# Reshaping a minibinder for a DUF1893 protein

The target is a DUF1893 domain-containing protein from Eubacteriales. Its site consists mostly of loops and neighboring strands, with hydrophobic side chains flanked by lysine and arginine.

Target sequence: MDLLEQAKKALEAEGVTFAAVSSCGEKKTSQKKGIAPMMEILAECPDFLQGAAVADQVIGKAAAFLLRKGGAKYLYAKIISEHALETLQNSGIAVSYGTKVPYIINRNKDGMCPMEQTVLSVTDVEEAYGKLQEKLRELSGRN

Starting minibinder, 67 residues: GAAEFMAAFRRKAREYMETRSAAIFFQEMANLLLSGEFGLTPEERARFSRMIDEFLEEYAPDYDFYY

The two are predicted to dock like this:
């Protein structure tokens, strides 16, 4: 079974929102929301995503930048935004998805979610990563 | 129209009960609501927007929309 099929199967487990299989076959899964799983992996085990296959419920532009930063090779997203697809274009990541949406919608259904908005105009992976770290700190500090 | 949107809502609500992914339910329903594919009037769109919100308040009250 190839790495991507392994990640997709791991995503089927109850409560799992994120699954990654490293190039050597090691698996990491999470039930955490949004970009948290990849932010934790990048902080704690930065080489894990290099050549990895990732399967995720929802991929926006923020997550796309993190996939690029980690050096992932394969992605399956149940939902992916057009902004994420643009960000992954020519990245060397093989992308597959269930549903494509114009952008990840915020709670009020009148605009973008905060993470997608934060990186909307960013093109540099390291700039995106820094902005996302700052944004998460701001949101968690607000309670 | 509205009947087709309601059928989609019922299908996605059933899927939520099996998957427990509030993010997928919300993103899929919100995108269908705003797509224009169902030809909803402004009044219908407002009604269905409230229905989506009420579903999440009842079944996933802790859902966080910040990603």

All structures and binding outcomes here are computational predictions, and none has been measured.

In the starting model, the binder's second helix lies against target Ile79, Val101 and the loop from Ile104 to Lys109. Its third helix meets target Lys109, and its C-terminal tail reaches target Lys33 and Arg107. Each mutant is built on the best design so far and compared with it, and only improvements carry forward.

## 1. Q27G and Y67Q

This mutant ranks far lower and has no reliable binding pose. Binder Gln27 originally rests against target Ile104 and hydrogen-bonds to the Ile105 backbone, while binder Tyr67 only grazes the target. Glycine removes a side chain and tends to weaken helices, a plausible cause, although the two substitutions cannot be separated.

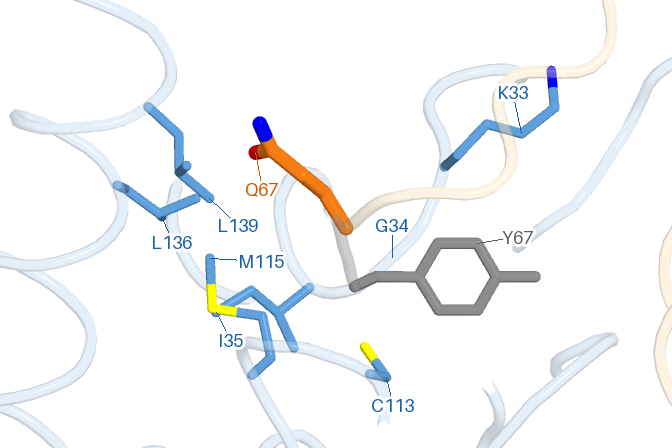
Y67Q, with the old side chain gray, the new one orange, and target residues including Lys33, Cys113 and Met115 blue. Each close-up shows one of several predicted models, with close polar atoms joined by dashes; only those that persist from model to model count as bonds in the text.

## 2. F65S and Y66P

Predicted affinity holds about steady. Binder Ser65 touches target Arg107 as phenylalanine does, and binder Pro66 meets target Lys33, where tyrosine has no lasting contact. The arginine contact apparently needs no aromatic ring.

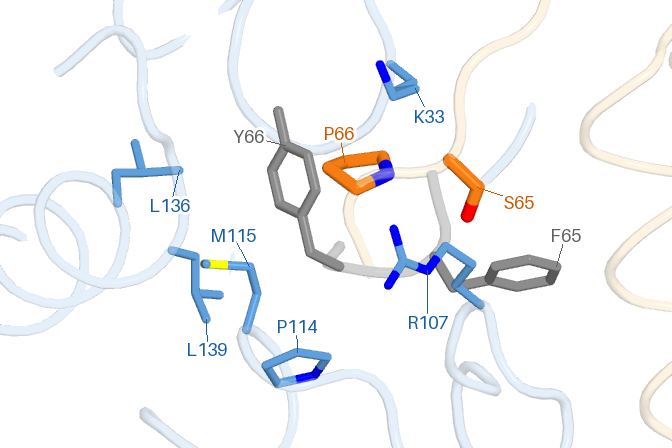
F65S and Y66P, with target residues including Lys33 and Arg107.

## 3. E28I

The ranking is essentially unchanged. Binder Glu28, in the second helix, leans on target Ile79; isoleucine keeps that contact and adds target Thr99. A hydrophobic side chain seems to fit these strands without offering an advantage.

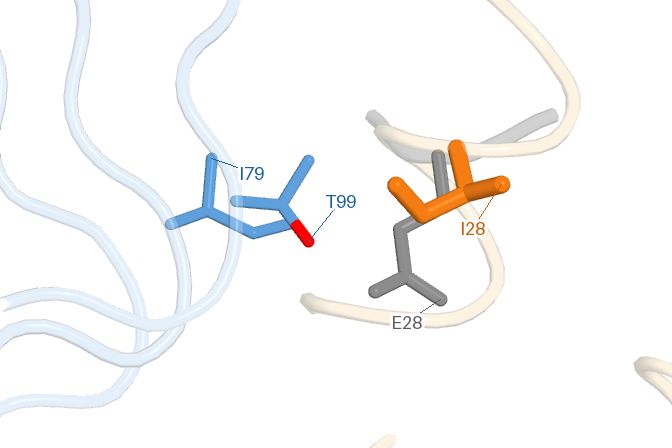
E28I beside target Ile79 and Thr99.

## 4. L33M

The modelled interface neither improves nor deteriorates appreciably. Both leucine and methionine lie against target Lys109 from the second helix, and either suits the hydrocarbon portion of a lysine. The starting design remains the best so far.

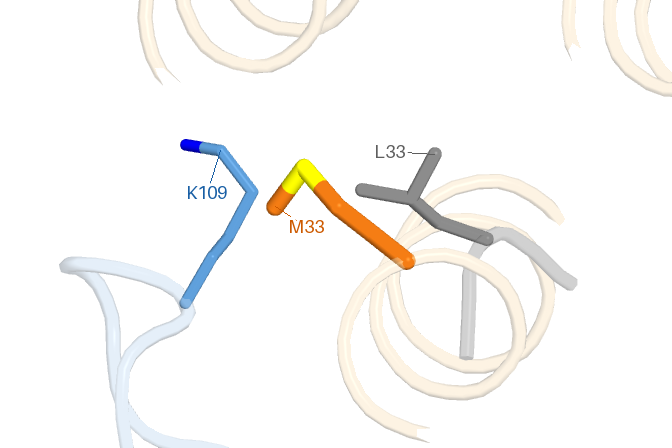
L33M beside target Lys109.

## 5. F26Y

Predicted affinity falls. Binder Phe26, in the second helix, nestles against target Asn106, Arg107 and Lys109. Tyrosine preserves this packing and adds hydrogen bonds to their backbones. Those bonds may fail to repay the cost of stripping water from the hydroxyl.

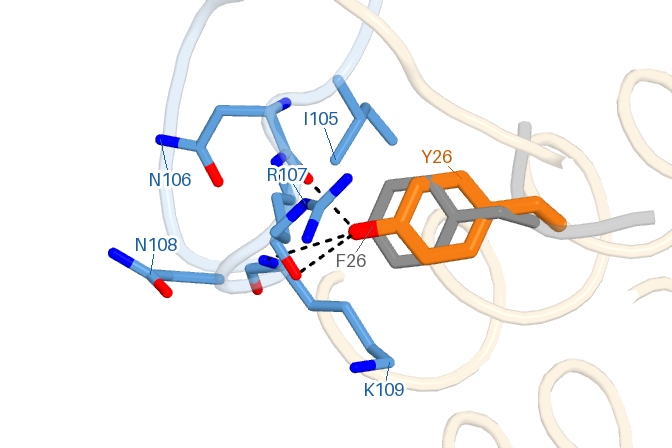
F26Y with the target loop from Ile105 to Lys109.

## 6. Q27M and Y67R

The pair is expected to reduce affinity. Binder Met27 contacts target Ile79, Ile104 and Ile105 but gives up glutamine's hydrogen bond to the backbone. In the tail, Arg67 only brushes target Arg107, and binder Phe65 loses its contact there. Either the missing bond or the approach of like charges could contribute.

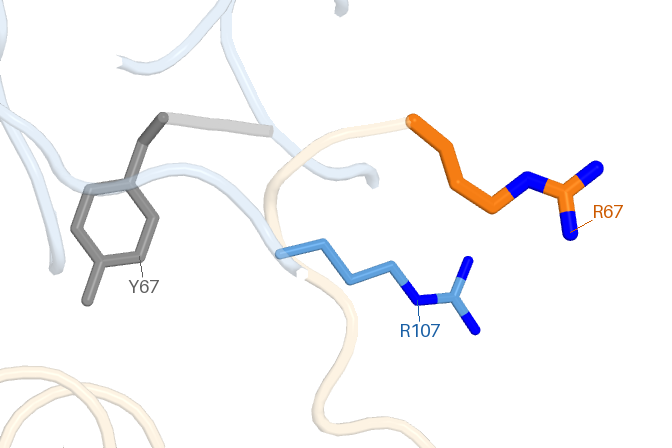
Y67R near target Arg107, with the old binder overlaid on the new pose.

## 7. Y66P

The modelled interface improves, and Y66P carries forward. Replacing a tyrosine with no stable partner, binder Pro66 only skims target Lys33 and Ile105 to Arg107. Elsewhere, binder Leu34 gains target Tyr103, and binder Ser49 engages target Lys109 more fully. Proline may help by restricting the tail's shape. Its neutral showing in mutant 2 suggests that F65S offsets the benefit.

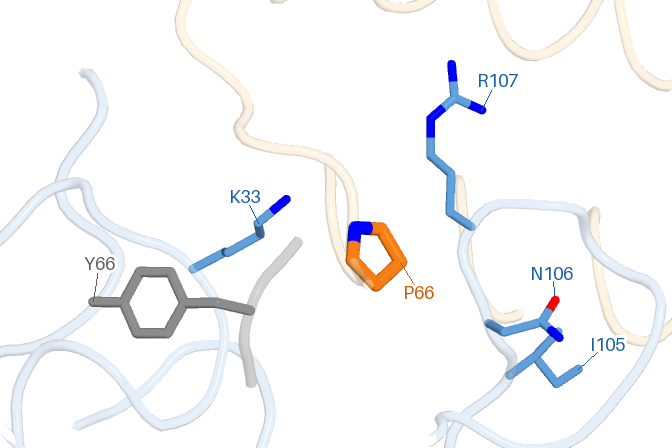
Y66P near target Lys33, Ile105, Asn106 and Arg107, with the old binder overlaid on the new pose.

## 8. A23D and N31Q

Predicted affinity rises, and both second-helix substitutions are kept. Binder Asp23 retains alanine's contact with target Gln57 and adds Val58. Binder Gln31 retains asparagine's contact with target Ile105, reaches Val101 and hydrogen-bonds to the Tyr103 backbone. The longer amide seems well matched to that distance, but neither substitution is tested alone.

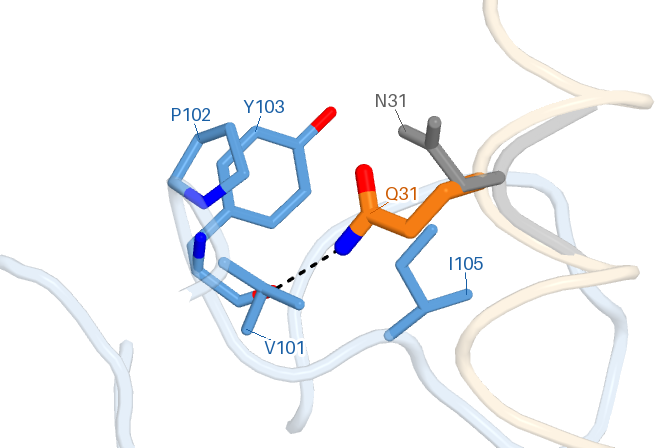
N31Q with target Val101, Pro102, Tyr103 and Ile105.

## 9. Y67F

The modelled interface deteriorates sharply. In the best design so far, the binder's terminal Tyr67 sits among target Lys33, Pro114, Met115, Leu136 and Leu139, with a hydrogen bond between its backbone and that of target Arg107. Phenylalanine keeps only Pro114, and binder Asp23 also loses its contacts. Removing the hydroxyl appears to unseat this version of the tail.

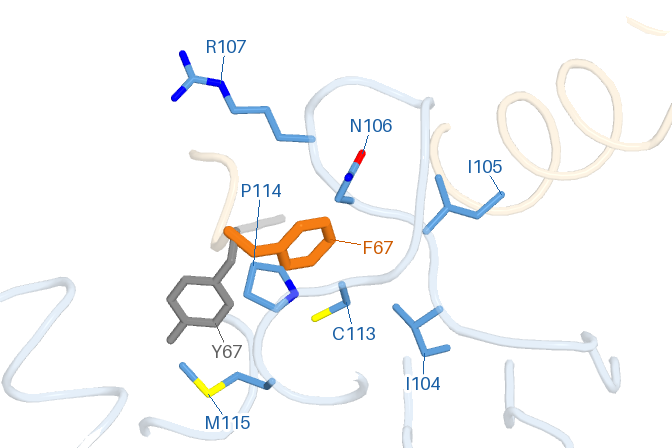
Y67F with target residues including Arg107, Pro114 and Met115.

## 10. E18R

This charge reversal ranks lower. Neither residue at binder position 18, in the first helix, contacts the target consistently. Binder Phe65 and Tyr67 lose interactions with target Lys33, but no local contact explains why.

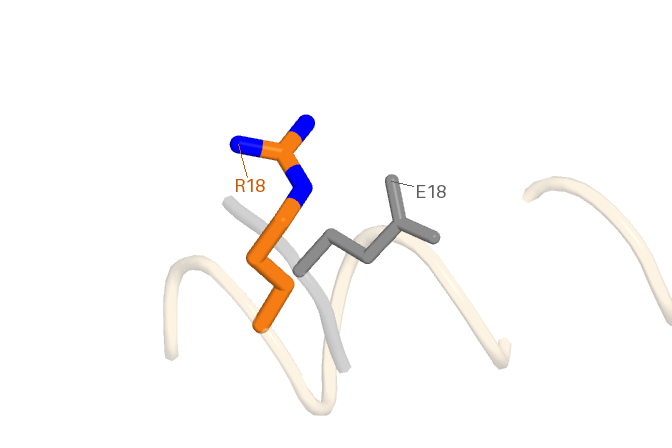
E18R, with no target residue close enough to draw.

## 11. P66R

Predicted affinity falls steeply. Binder Pro66 now rests on target Arg107, whereas arginine scarcely reaches target Lys33. That lysine loses its salt bridge to binder Asp64 and its hydrogen bond to the binder's Phe65 backbone. Added flexibility and a positive charge near basic target residues could both be responsible.

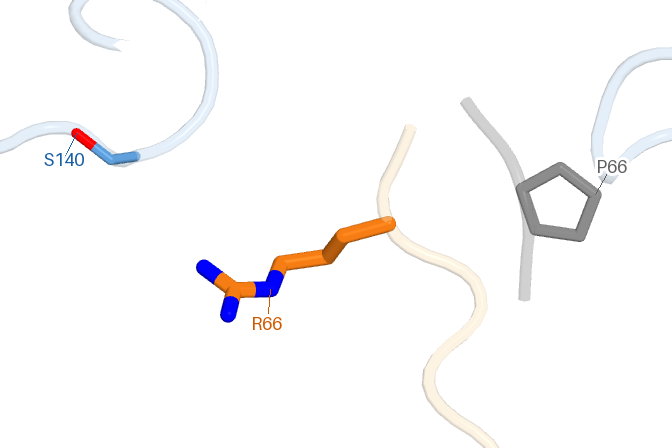
P66R with target Ser140, the old binder overlaid on the new pose.

## 12. D23F

A large reduction in affinity is expected. Binder Asp23 touches target Gln57 and Val58, while phenylalanine retains only Val58. Since alanine and aspartate are both accommodated, the ring may simply be too bulky here.

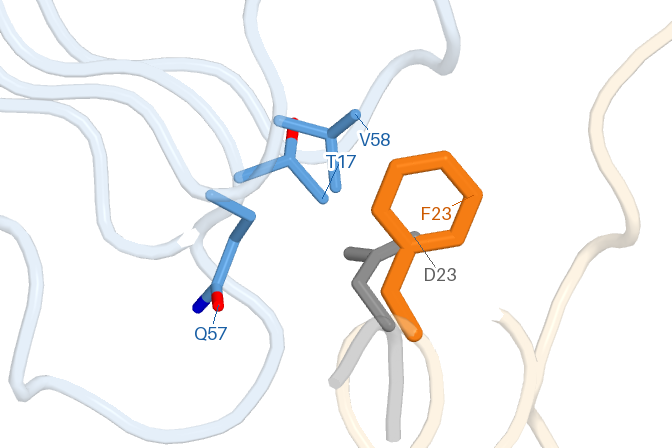
D23F beside target Thr17, Gln57 and Val58.

## 13. I24V, F65P and Y67F

The triple mutant ranks higher and becomes the best design so far. Binder Val24 preserves packing against target Lys78 and Ile79. Binder Pro65 preserves both the backbone hydrogen bond to target Lys33 and the contact with Arg107.

Binder Phe67 lacks tyrosine's backbone bond to target Arg107 but this time keeps all its packing partners, unlike in mutant 9. Consecutive prolines may hold the ring in place, though no single substitution can claim the gain.

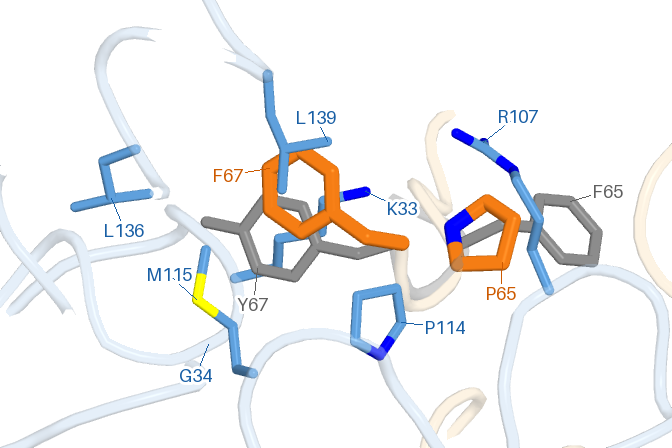
F65P and Y67F with target residues including Lys33, Arg107, Pro114 and Leu136.

## 14. A2P

This substitution is expected to enhance affinity and is retained. Binder position 2, at the start of the first helix, has no persistent target contact before or after. Elsewhere, binder Val24 gains target Gln57 and the binder's Pro65 backbone bonds to target Arg107, while binder Asp23 loses its contacts. Proline often suits the beginning of a helix, but any effect here appears indirect.

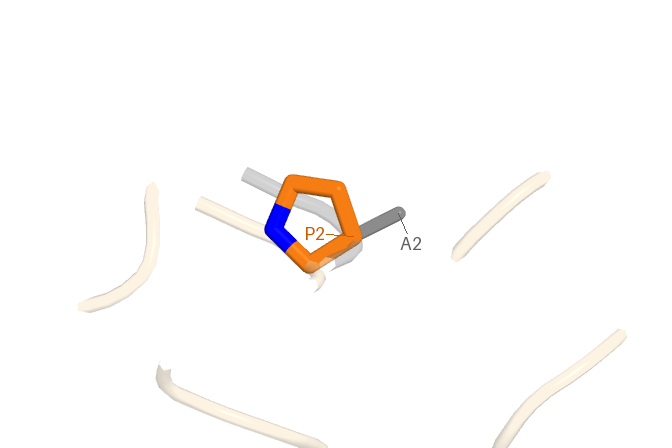
A2P, with no target residue near enough to show.

## 15. A7R, E28L and F67Y

Predicted affinity stays about level, so none is kept. Binder position 7 remains off the interface, and Leu28 adds target Thr99 to Ile79, echoing mutant 3. Binder Phe67, now against target Val58, Ile104, Asn106 and Cys113, gives way to a tyrosine that shifts toward target Pro114, Met115, Leu136 and Leu139 and hydrogen-bonds to the Ile35 backbone. The terminal ring seems to have alternative resting places.

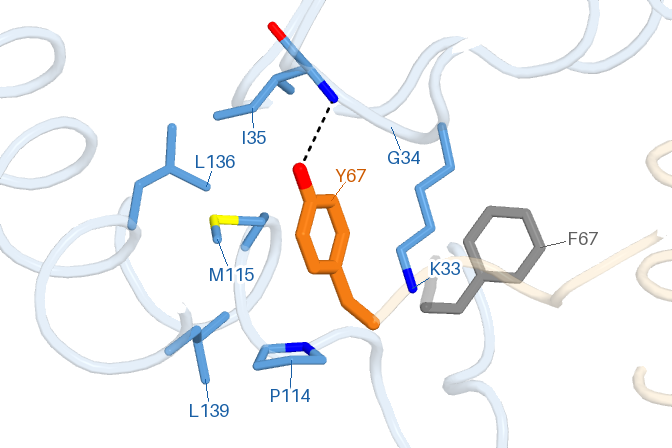
F67Y with target residues including Ile35, Pro114, Met115 and Leu139.

## 16. V24I

Restoring isoleucine ranks far lower. Binder Val24 touches target Gln57, Lys78 and Ile79, whereas isoleucine holds only Ile79, and binder Pro66 loses target Lys33 and Gly34. The extra carbon may alter how the second helix sits. Earlier designs accommodate isoleucine, so the strength of this preference may depend on the surrounding sequence.

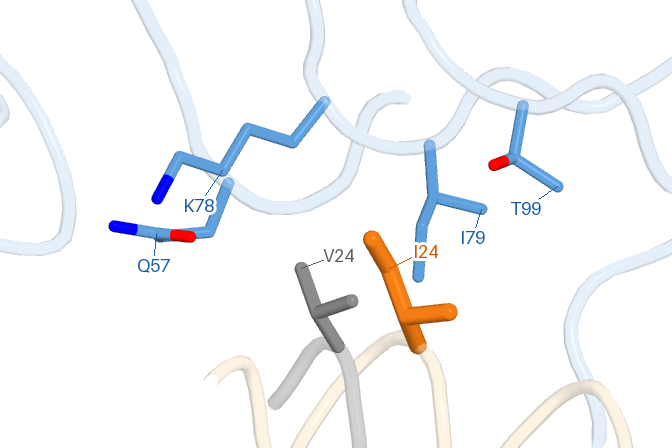
V24I beside target Gln57, Lys78, Ile79 and Thr99.

## 17. E28Y, L34W and S49E

The modelled interface deteriorates greatly. Binder Trp34 keeps leucine's packing and adds a hydrogen bond to target Tyr103, while binder Glu49 replaces serine's hydrogen bond to target Lys109 with a salt bridge. However, binder Tyr28 makes only glancing contact with target Ile79 and Thr99, and binder Leu33 loses target Lys109. The larger side chains may disturb the fit, though their individual effects are unresolved.

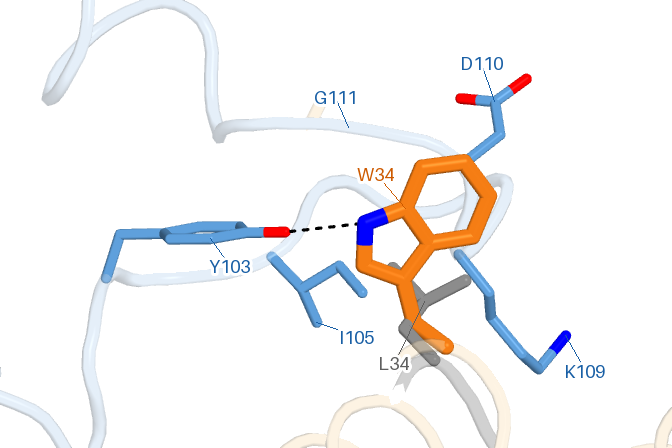
L34W with target residues including Tyr103, Ile105, Lys109 and Asp110.

## The resulting design

Mutant 14 is the best overall and ranks far higher than the start, with a confidently predicted interface. It carries A2P, A23D, I24V, N31Q, F65P, Y66P and Y67F.

Final sequence: GPAEFMAAFRRKAREYMETRSADVFFQEMAQLLLSGEFGLTPEERARFSRMIDEFLEEYAPDYDPPF

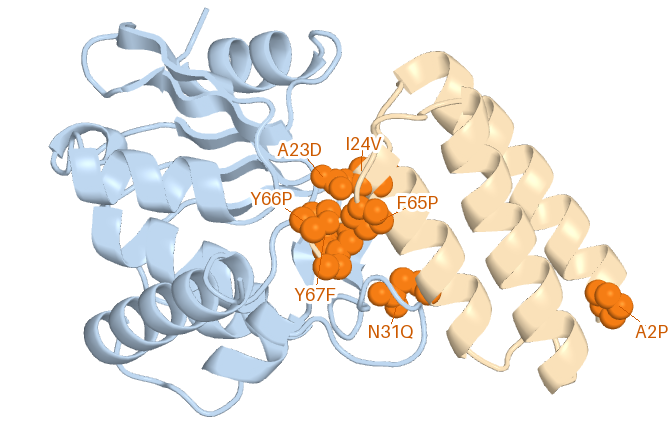
The final complex, with the target pale blue, the binder pale orange and side chains that differ from the start as orange spheres.

## What this target wants from a binder

The predictions favor a second helix that combines compact packing with hydrogen bonds to the target's backbone. Binder Val24 fits beside target Ile79, binder Phe26 covers the loop around target Arg107, and binder Gln27 and Gln31 offer amides to the backbones of target Ile105 and Tyr103. Target Lys109 is surrounded by the binder's nonpolar Ala30, Leu33 and Leu34, with a hydrogen bond from Ser49 and a salt bridge from Asp53. Binder position 28 accepts glutamate or a branched aliphatic side chain.

In the tail, the models favor acidic Asp64 pairing with target Lys33 and Arg107, followed by two prolines and a terminal aromatic ring. Proline at 66 has the most direct support, and whether phenylalanine can replace tyrosine at 67 depends on the rest of the design.

Single substitutions argue against arginine at binder positions 18 and 66, phenylalanine at 23, isoleucine at 24 and tyrosine at 26. Combined substitutions caution, less specifically, against replacing Gln27 or enlarging positions 28, 34 and 49 together. An added hydrogen bond or salt bridge is not enough by itself to raise predicted affinity.